Biochemist: A glutamate sits on a strand of this Neomicrococcus cupin, beside a helix and a run of histidines and hydrophobic residues. What does a nanobody need to fit there?

The target sequence is MTKQSQEQVDRYIALMERQTSEGPTKHAVHELVRDGQLSQLLVYLAEGGQLSDHPKPPAAALQVLRGTITVAWTGENGVAQQEEIATGDLFVLPNAVHNVSPLGGAACFLLTRVVA

The starting nanobody is QVQLQESGGGLVMTGGSLRLSCAVSGRTSDIKALAWFRQAPGKEREFVSGMLLLIFAKYSADSVKDRFTISRDKTKNTVYLQMNSLKPEDTAVYYCAAATVNTVMNSDSPEAYNYWGQGTQVTVSS

The two are predicted to dock like this:
Amino acid sequence: MTKQSQEQVDRYIALMERQTSEGPTKHAVHELVRDGQLSQLLVYLAEGGQLSDHPKPPAAALQVLRGTITVAWTGENGVAQQEEIATGDLFVLPNAVHNVSPLGGAACFLLTRVVA
Amino acid sequence: QVQLQESGGGLVMTGGSLRLSCAVSGRTSDIKALAWFRQAPGKEREFVSGMLLLIFAKYSADSVKDRFTISRDKTKNTVYLQMNSLKPEDTAVYYCAAATVNTVMNSDSPEAYNYWGQGTQVTVSS
């Protein structure tokens, strides 16, 4: 499928909300686009969820579709950094170990990345 | 087609440690998620620990999250479950599972997984 309509994306988000309310896992993911090295993931975080990563960081950016997230990382000078990314905002992920958490409730974002 | 084979089960004393291995072969590039489940006699198969490969997210059931760790060695195509501080209630057959379908993945449900190993017995004695 080369087109993902807004209605289809909304259905994935609703399913993710249901799945994360029914079990112990507070996150869900669906790959909307894979075209060679281009990957776009729909990522849902329920309240209390968090994504932790131990990069080699990818070339990646995200756009928040629902709610607000906090992205936290260690800056080049060793100082803790964080950003709050609200619905509609775009954010280029840092070239560092980072984590992502929902703020004030559940959140959903589109993660675009170059994969190997 | 994906094949999974568990190993490393056995008898261990309460408080001990054990590392389970799951050899993964076949079309491994299609795998989206990997998990461990367990089944005690007379009980339903239950989620233990899993890994969403698309975002490298790891997660574990609350009952084991401070004691069990899932990991993967991609070069050996092997999934591990490190089990520490074992208790008699951890006694079960442990299963490795893989998901290759591109569906919405919340990976604590057995229905999310389309490939399963044959299981390895873990017995924790007092």

Structural biologist: All structures and outcomes here are computed, with no affinity measured. Numbering is sequential along each chain rather than by antibody convention. That glutamate, the target's Glu31, starts in a salt bridge with Lys32 of the binder's CDR1. CDR2 covers the target's His27, Val29, Leu41 and Leu51, while CDR3 follows the strand and reaches the helix. Each variant is compared with the parent sequence, the best so far.

Biochemist: What happens in CDR2 with threonine in place of Leu54 and leucine in place of Tyr59?

Structural biologist: Predicted binding is reduced, and no reliable pose emerges. Leu54 rests on the target's Leu41 and makes a backbone hydrogen bond to its Arg113, while Tyr59 lies against its Thr25 and His27. Either replacement could be responsible.

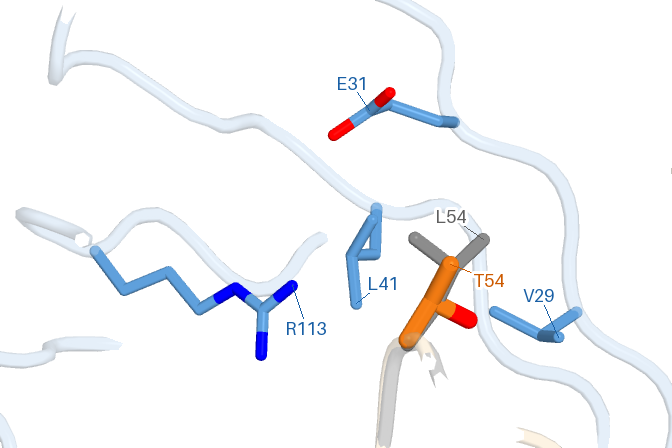
Threonine in place of Leu54, overlaid on the parent's pose near target Leu41 and Arg113, with the old side chain gray, the new one orange and target residues blue. Each close-up shows one of several predicted models, with close polar atoms joined by dashes; the text counts only contacts that most of the models share.

Biochemist: And proline in place of Leu54, with asparagine in place of Tyr59?

Structural biologist: Predicted binding is essentially unchanged, so the parent sequence stays. Pro54 keeps both leucine contacts, and Ile55 gains the target's Val43. Asn59 exchanges ring packing for hydrogen bonds to the target's Thr25 and Pro24 backbone, which may compensate.

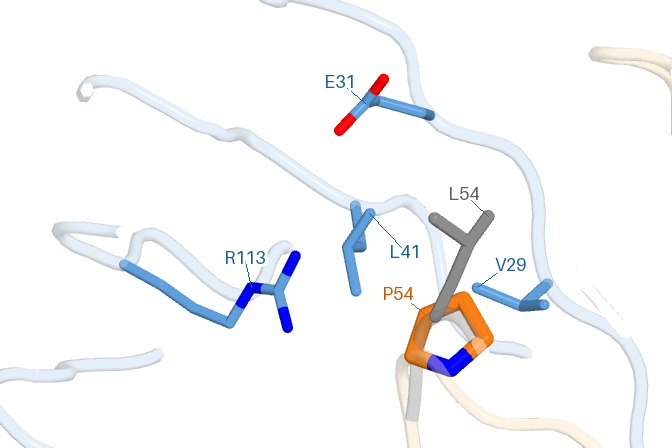
Proline in place of Leu54, with target Val29, Glu31, Leu41 and Arg113.

Biochemist: What about arginine in place of Lys32, and alanine in place of Met105 in CDR3?

Structural biologist: Predicted affinity is higher, and both edits are carried forward. Arg32 keeps the salt bridge. Met105 had a backbone hydrogen bond to the target's Val29, whereas Ala105 nestles against its Gln19 and Ala28. Val104 takes over that bond and leaves the target's Leu15, Met16 and His30, while Thr103 now meets Leu15 and His30. Asn102 adds a backbone hydrogen bond to that histidine. A small side chain may let CDR3 shift along the strand, though neither edit is isolated.

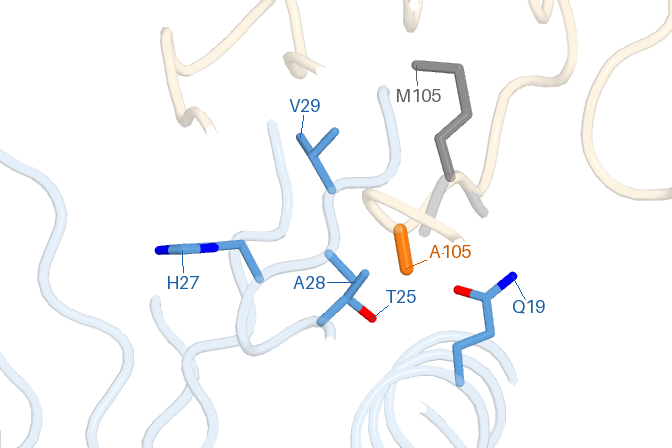
Alanine in place of Met105, with target Gln19, Ala28 and Val29.

Biochemist: Suppose CDR3 takes isoleucine in place of Ala105 and phenylalanine in place of Ser107.

Structural biologist: Computed binding goes down. Ile105 reaches the target's Leu15 and Met16 but leaves its Ala28, and Phe107 leans on its Thr25, which serine only grazed. Thr103 loses Leu15, Asn102 loses its backbone bond to His30, and the binder's Arg32 nears the target's like-charged Arg34. The extra bulk seems to displace useful contacts.

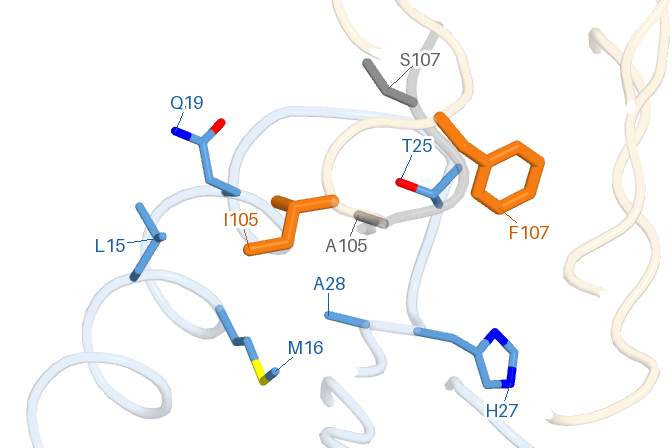
Isoleucine in place of Ala105 and phenylalanine in place of Ser107, with target Leu15, Met16, Gln19 and Thr25.

Biochemist: How about aspartate in place of CDR2's Phe56, with asparagine in place of Ala105?

Structural biologist: That is expected to reduce affinity sharply, and the model finds no convincing placement. Phe56 skims the target's loop from Ser52 to His54, where an aspartate might be repelled by Asp53. Asparagine may also crowd the space alanine fills.

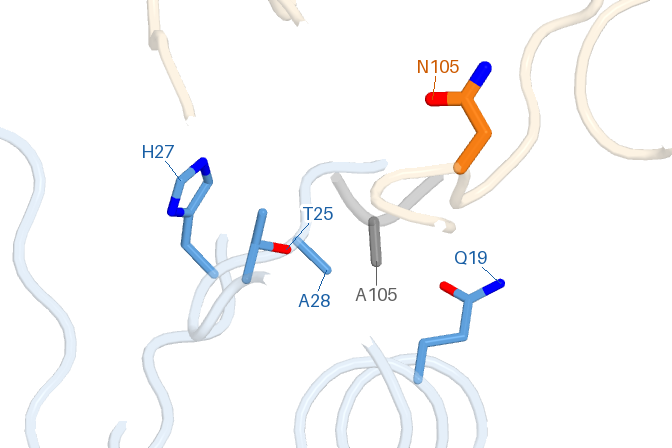
Asparagine in place of Ala105, with target Gln19, Thr25, His27 and Ala28.

Biochemist: And leucine in place of Phe56, with isoleucine in place of Val104?

Structural biologist: The calculation disfavors it. Leu56 only brushes the target's Asp53, while Ile104 keeps the backbone bond to its Val29. CDR3 gains hydrogen bonds to the target's Gln19 and Thr25, but CDR2 loses packing on its Val43, His27 and Pro24. That packing may be worth more.

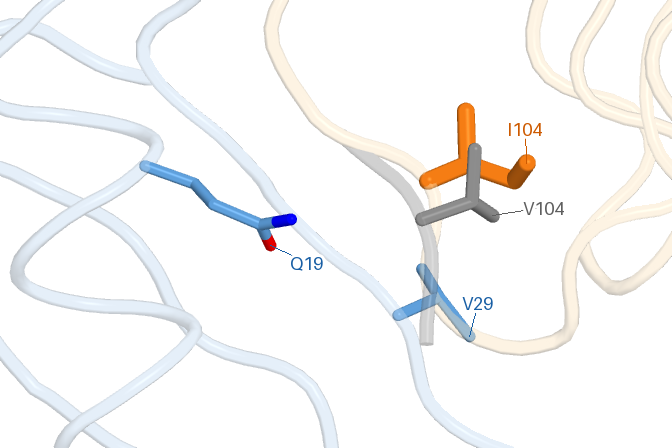
Isoleucine in place of Val104, with target Gln19 and Val29.

Biochemist: What of valine in place of Ile55 in CDR2, and tyrosine in place of Thr103 in CDR3?

Structural biologist: Predicted affinity is much lower, with no dependable pose. Ile55 covers the target's hydrophobic Val29, Val43 and Leu51, which a shorter valine may not span. Thr103 both packs against and hydrogen-bonds to the target's His30, a job a large ring may not manage.

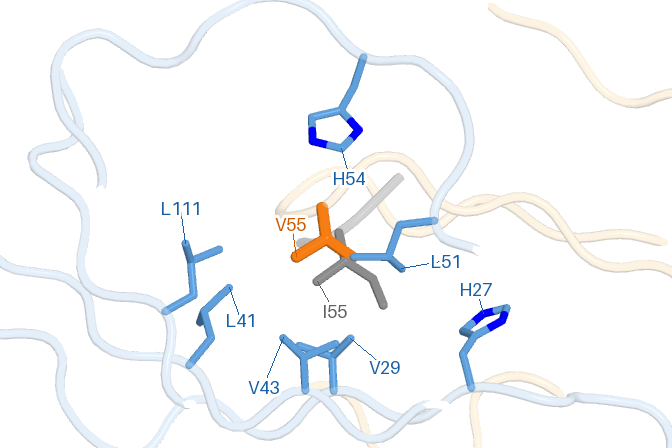
Valine in place of Ile55, with target Val29, Val43 and Leu51.

Biochemist: Then leucine in place of both Ile55 and Val104?

Structural biologist: Computed binding drops steeply, and the pose becomes uncertain. Both originals branch at the beta carbon, which suits an extended backbone such as Val104 uses to pair with the target's Val29. Leucine branches farther out, so shape may matter beyond hydrophobicity.

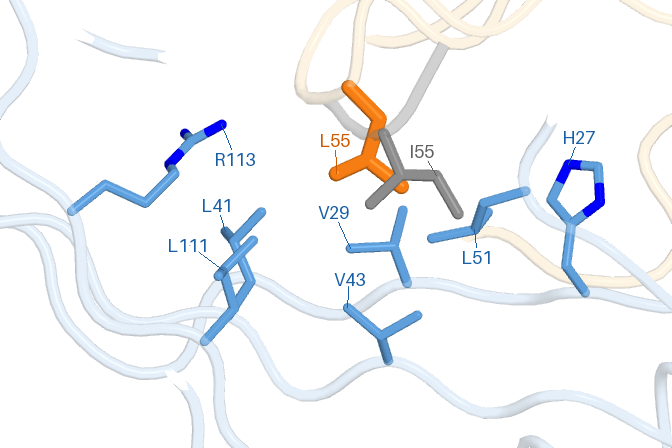
Leucine in place of Ile55, with target Val29, Leu41, Val43 and Leu51.

Biochemist: What does phenylalanine in place of CDR2's Lys58 do, with proline in place of Val104?

Structural biologist: It is strongly disfavored by the calculation, which settles on no arrangement. Lys58 hardly reaches the target's His27. Proline lacks an amide hydrogen and could disrupt the pairing with the target's Val29, making it the likelier cause.

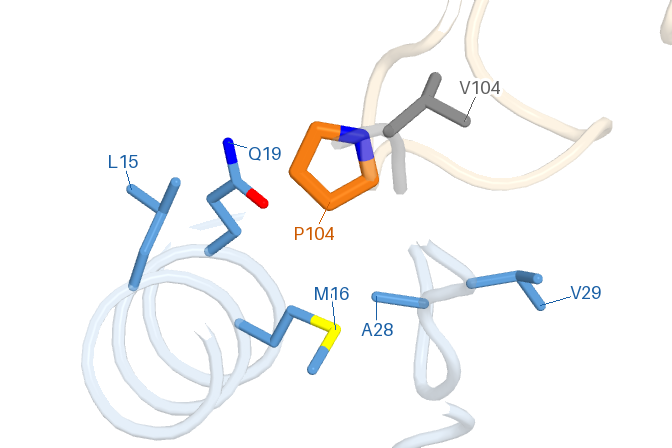
Proline in place of Val104, with target Gln19, Ala28 and Val29.

Biochemist: And leucine in place of Ile55, with glycine in place of Val104?

Structural biologist: Predicted binding is greatly reduced, without a trustworthy pose. Glycine's flexibility may loosen the strand pairing. However, both Leu55 variants also alter position 104, so I cannot separate that from disturbed packing on the hydrophobic patch.

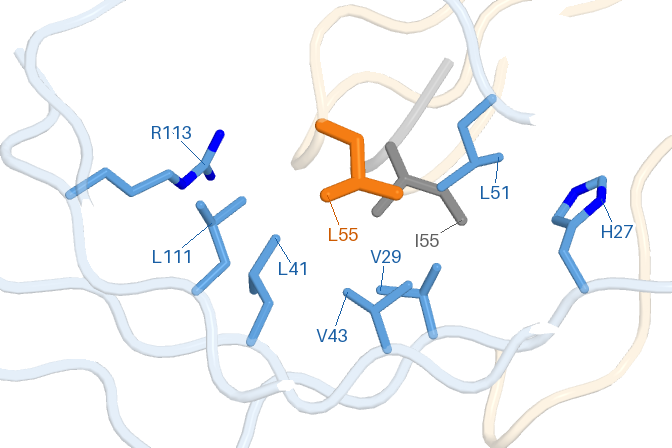
Leucine in place of Ile55, with target His27, Val29, Val43 and Leu51.

Biochemist: Take tyrosine in place of Arg32 and aspartate in place of Thr103.

Structural biologist: Predicted affinity falls a long way, and the complex is poorly defined. Tyrosine cannot form the salt bridge with the target's Glu31, and aspartate brings a charge to where threonine touches the target's nonpolar Leu15. Both could be costly.

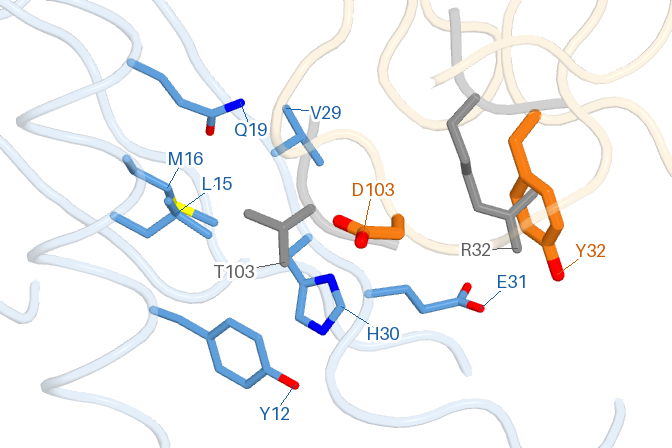
Aspartate in place of Thr103 and tyrosine in place of Arg32, with target Leu15, His30 and Glu31.

Biochemist: What about arginine in place of Ser29 in CDR1, and valine in place of Asn106 in CDR3?

Structural biologist: Predicted binding is greatly improved, and this becomes the parent sequence. The contacts explain little. Neither residue at binder position 29 touches the target consistently, Val106 rests on the target's Thr25 as asparagine did, and Ile55 loses a backbone bond to the target's His54. Valine may suit that threonine's methyl group, or arginine may act indirectly.

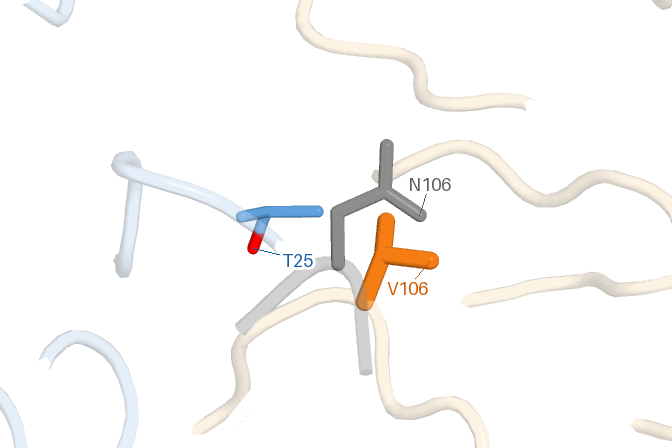
Valine in place of Asn106, with target Thr25.

Biochemist: From there, proline in place of Ile55 and phenylalanine in place of Tyr59?

Structural biologist: Computed binding goes far down, leaving no credible pose. Proline constrains the backbone and may not reproduce isoleucine's fit against the target's Val29 and Val43. Phenylalanine retains the ring that meets the target's Pro24 and Thr25, so it looks the milder edit, although it loses a hydroxyl.

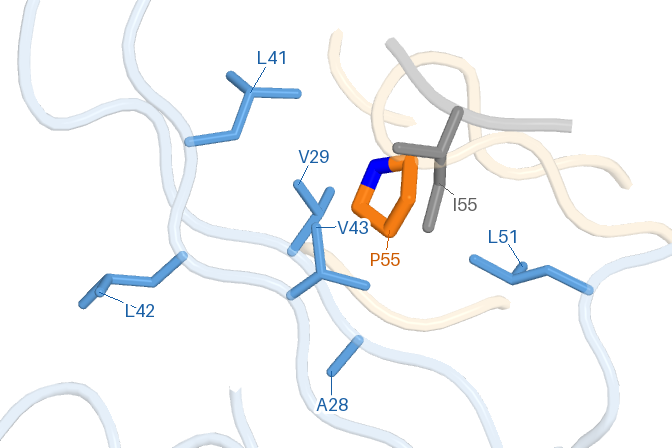
Proline in place of Ile55, overlaid on the parent's pose near target Val29, Val43 and Leu51.

Biochemist: And tyrosine in place of Arg32, with leucine in place of Ala105?

Structural biologist: The pair is expected to reduce affinity markedly, and its placement is unresolved. The charge facing the target's Glu31 disappears, and a larger side chain must fit where alanine touches the target's Ala28. Each echoes an earlier setback, but neither appears alone.

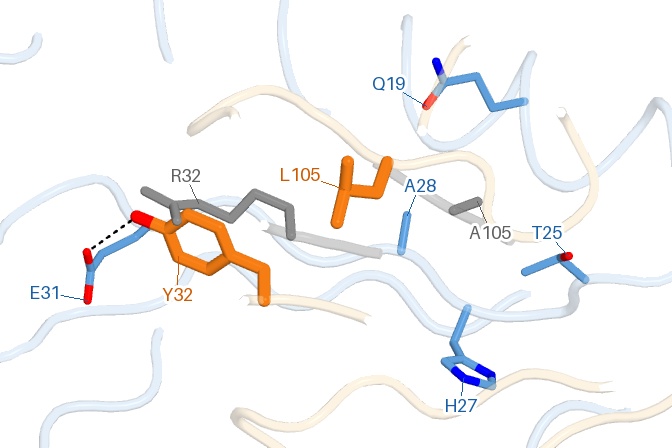
Leucine in place of Ala105 and tyrosine in place of Arg32, with target Gln19, Ala28 and Glu31.

Biochemist: In CDR2, what about tyrosine in place of Leu54 and histidine in place of Ala57?

Structural biologist: Predicted affinity is far lower, with no secure pose. Leu54 fits against the target's Glu31 and Leu41, and Ala57 against its His27. Rings may be too bulky for one or both sites.

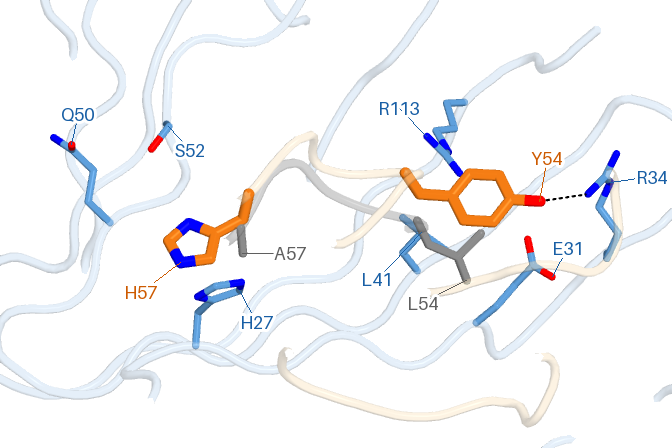
Tyrosine in place of Leu54 and histidine in place of Ala57, with target His27, Glu31 and Leu41.

Biochemist: How does arginine in place of CDR2's Leu52 fare, with lysine in place of Val104?

Structural biologist: The calculation heavily disfavors it and cannot place the binder reliably. Leu52 lies against the target's His27, and Val104 pairs with its Val29. Long, charged side chains may be hard to accommodate there, and lysine also lacks valine's beta branch.

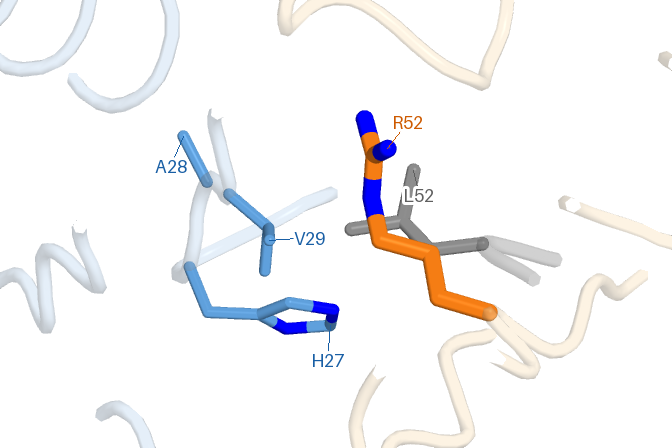
Arginine in place of Leu52, with target His27, Ala28 and Val29.

Biochemist: And in CDR3, arginine in place of Asn102 with isoleucine in place of Val106?

Structural biologist: That is expected to enhance affinity, and both edits stay. Arg102 gives up asparagine's contacts with the target's His30, keeps the hydrogen bonds to the Glu31 backbone, and adds one to the backbone of the target's Leu32. Ile106 still rests on the target's Thr25. Arginine's reach or isoleucine's larger surface could explain the gain.

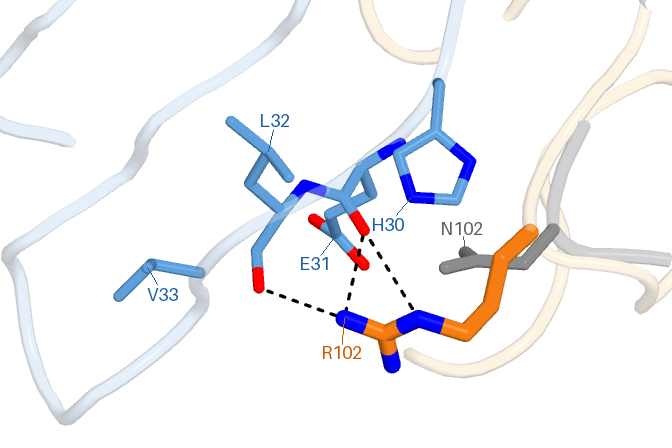
Arginine in place of Asn102, with target His30, Glu31, Leu32 and Val33.

Biochemist: Which design comes out best overall?

Structural biologist: That one, with a confidently modelled interface and predicted binding far above the start. It carries Arg29, Arg32, Arg102, Ala105 and Ile106.

Its sequence is QVQLQESGGGLVMTGGSLRLSCAVSGRTRDIRALAWFRQAPGKEREFVSGMLLLIFAKYSADSVKDRFTISRDKTKNTVYLQMNSLKPEDTAVYYCAAATVRTVAISDSPEAYNYWGQGTQVTVSS

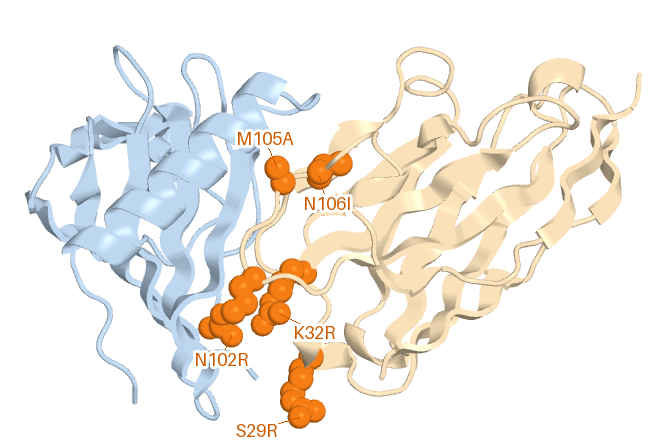
The whole final complex, with the target pale blue, the binder pale orange and side chains that differ from the start as orange spheres.

Biochemist: So what does this target want from a binder?

Structural biologist: The predictions favor a CDR3 that pairs with the target strand, Arg102 bonding to the backbone of Glu31 and Leu32, and Val104 to that of Val29. Between them, Thr103 supplies a compact hydrogen-bonding side chain for the target's His30 and also touches the helix. Binder position 105 does best small, position 106 branched and nonpolar against the target's Thr25, and position 32 positive opposite its Glu31. Arg29 accompanies a large gain without an evident contact.

In CDR2, they favor Ile55 on the target's Val29, Val43 and Leu51, leucine or proline at 54 against its Leu41, Phe56 by its His54, a small Ala57 on its His27, and tyrosine or asparagine at 59 beside its Pro24 and Thr25. They argue against replacing Ile55 or Val104, enlarging Ala105, or removing the charge at 32. Because the edits all come in pairs, each preference remains an inference.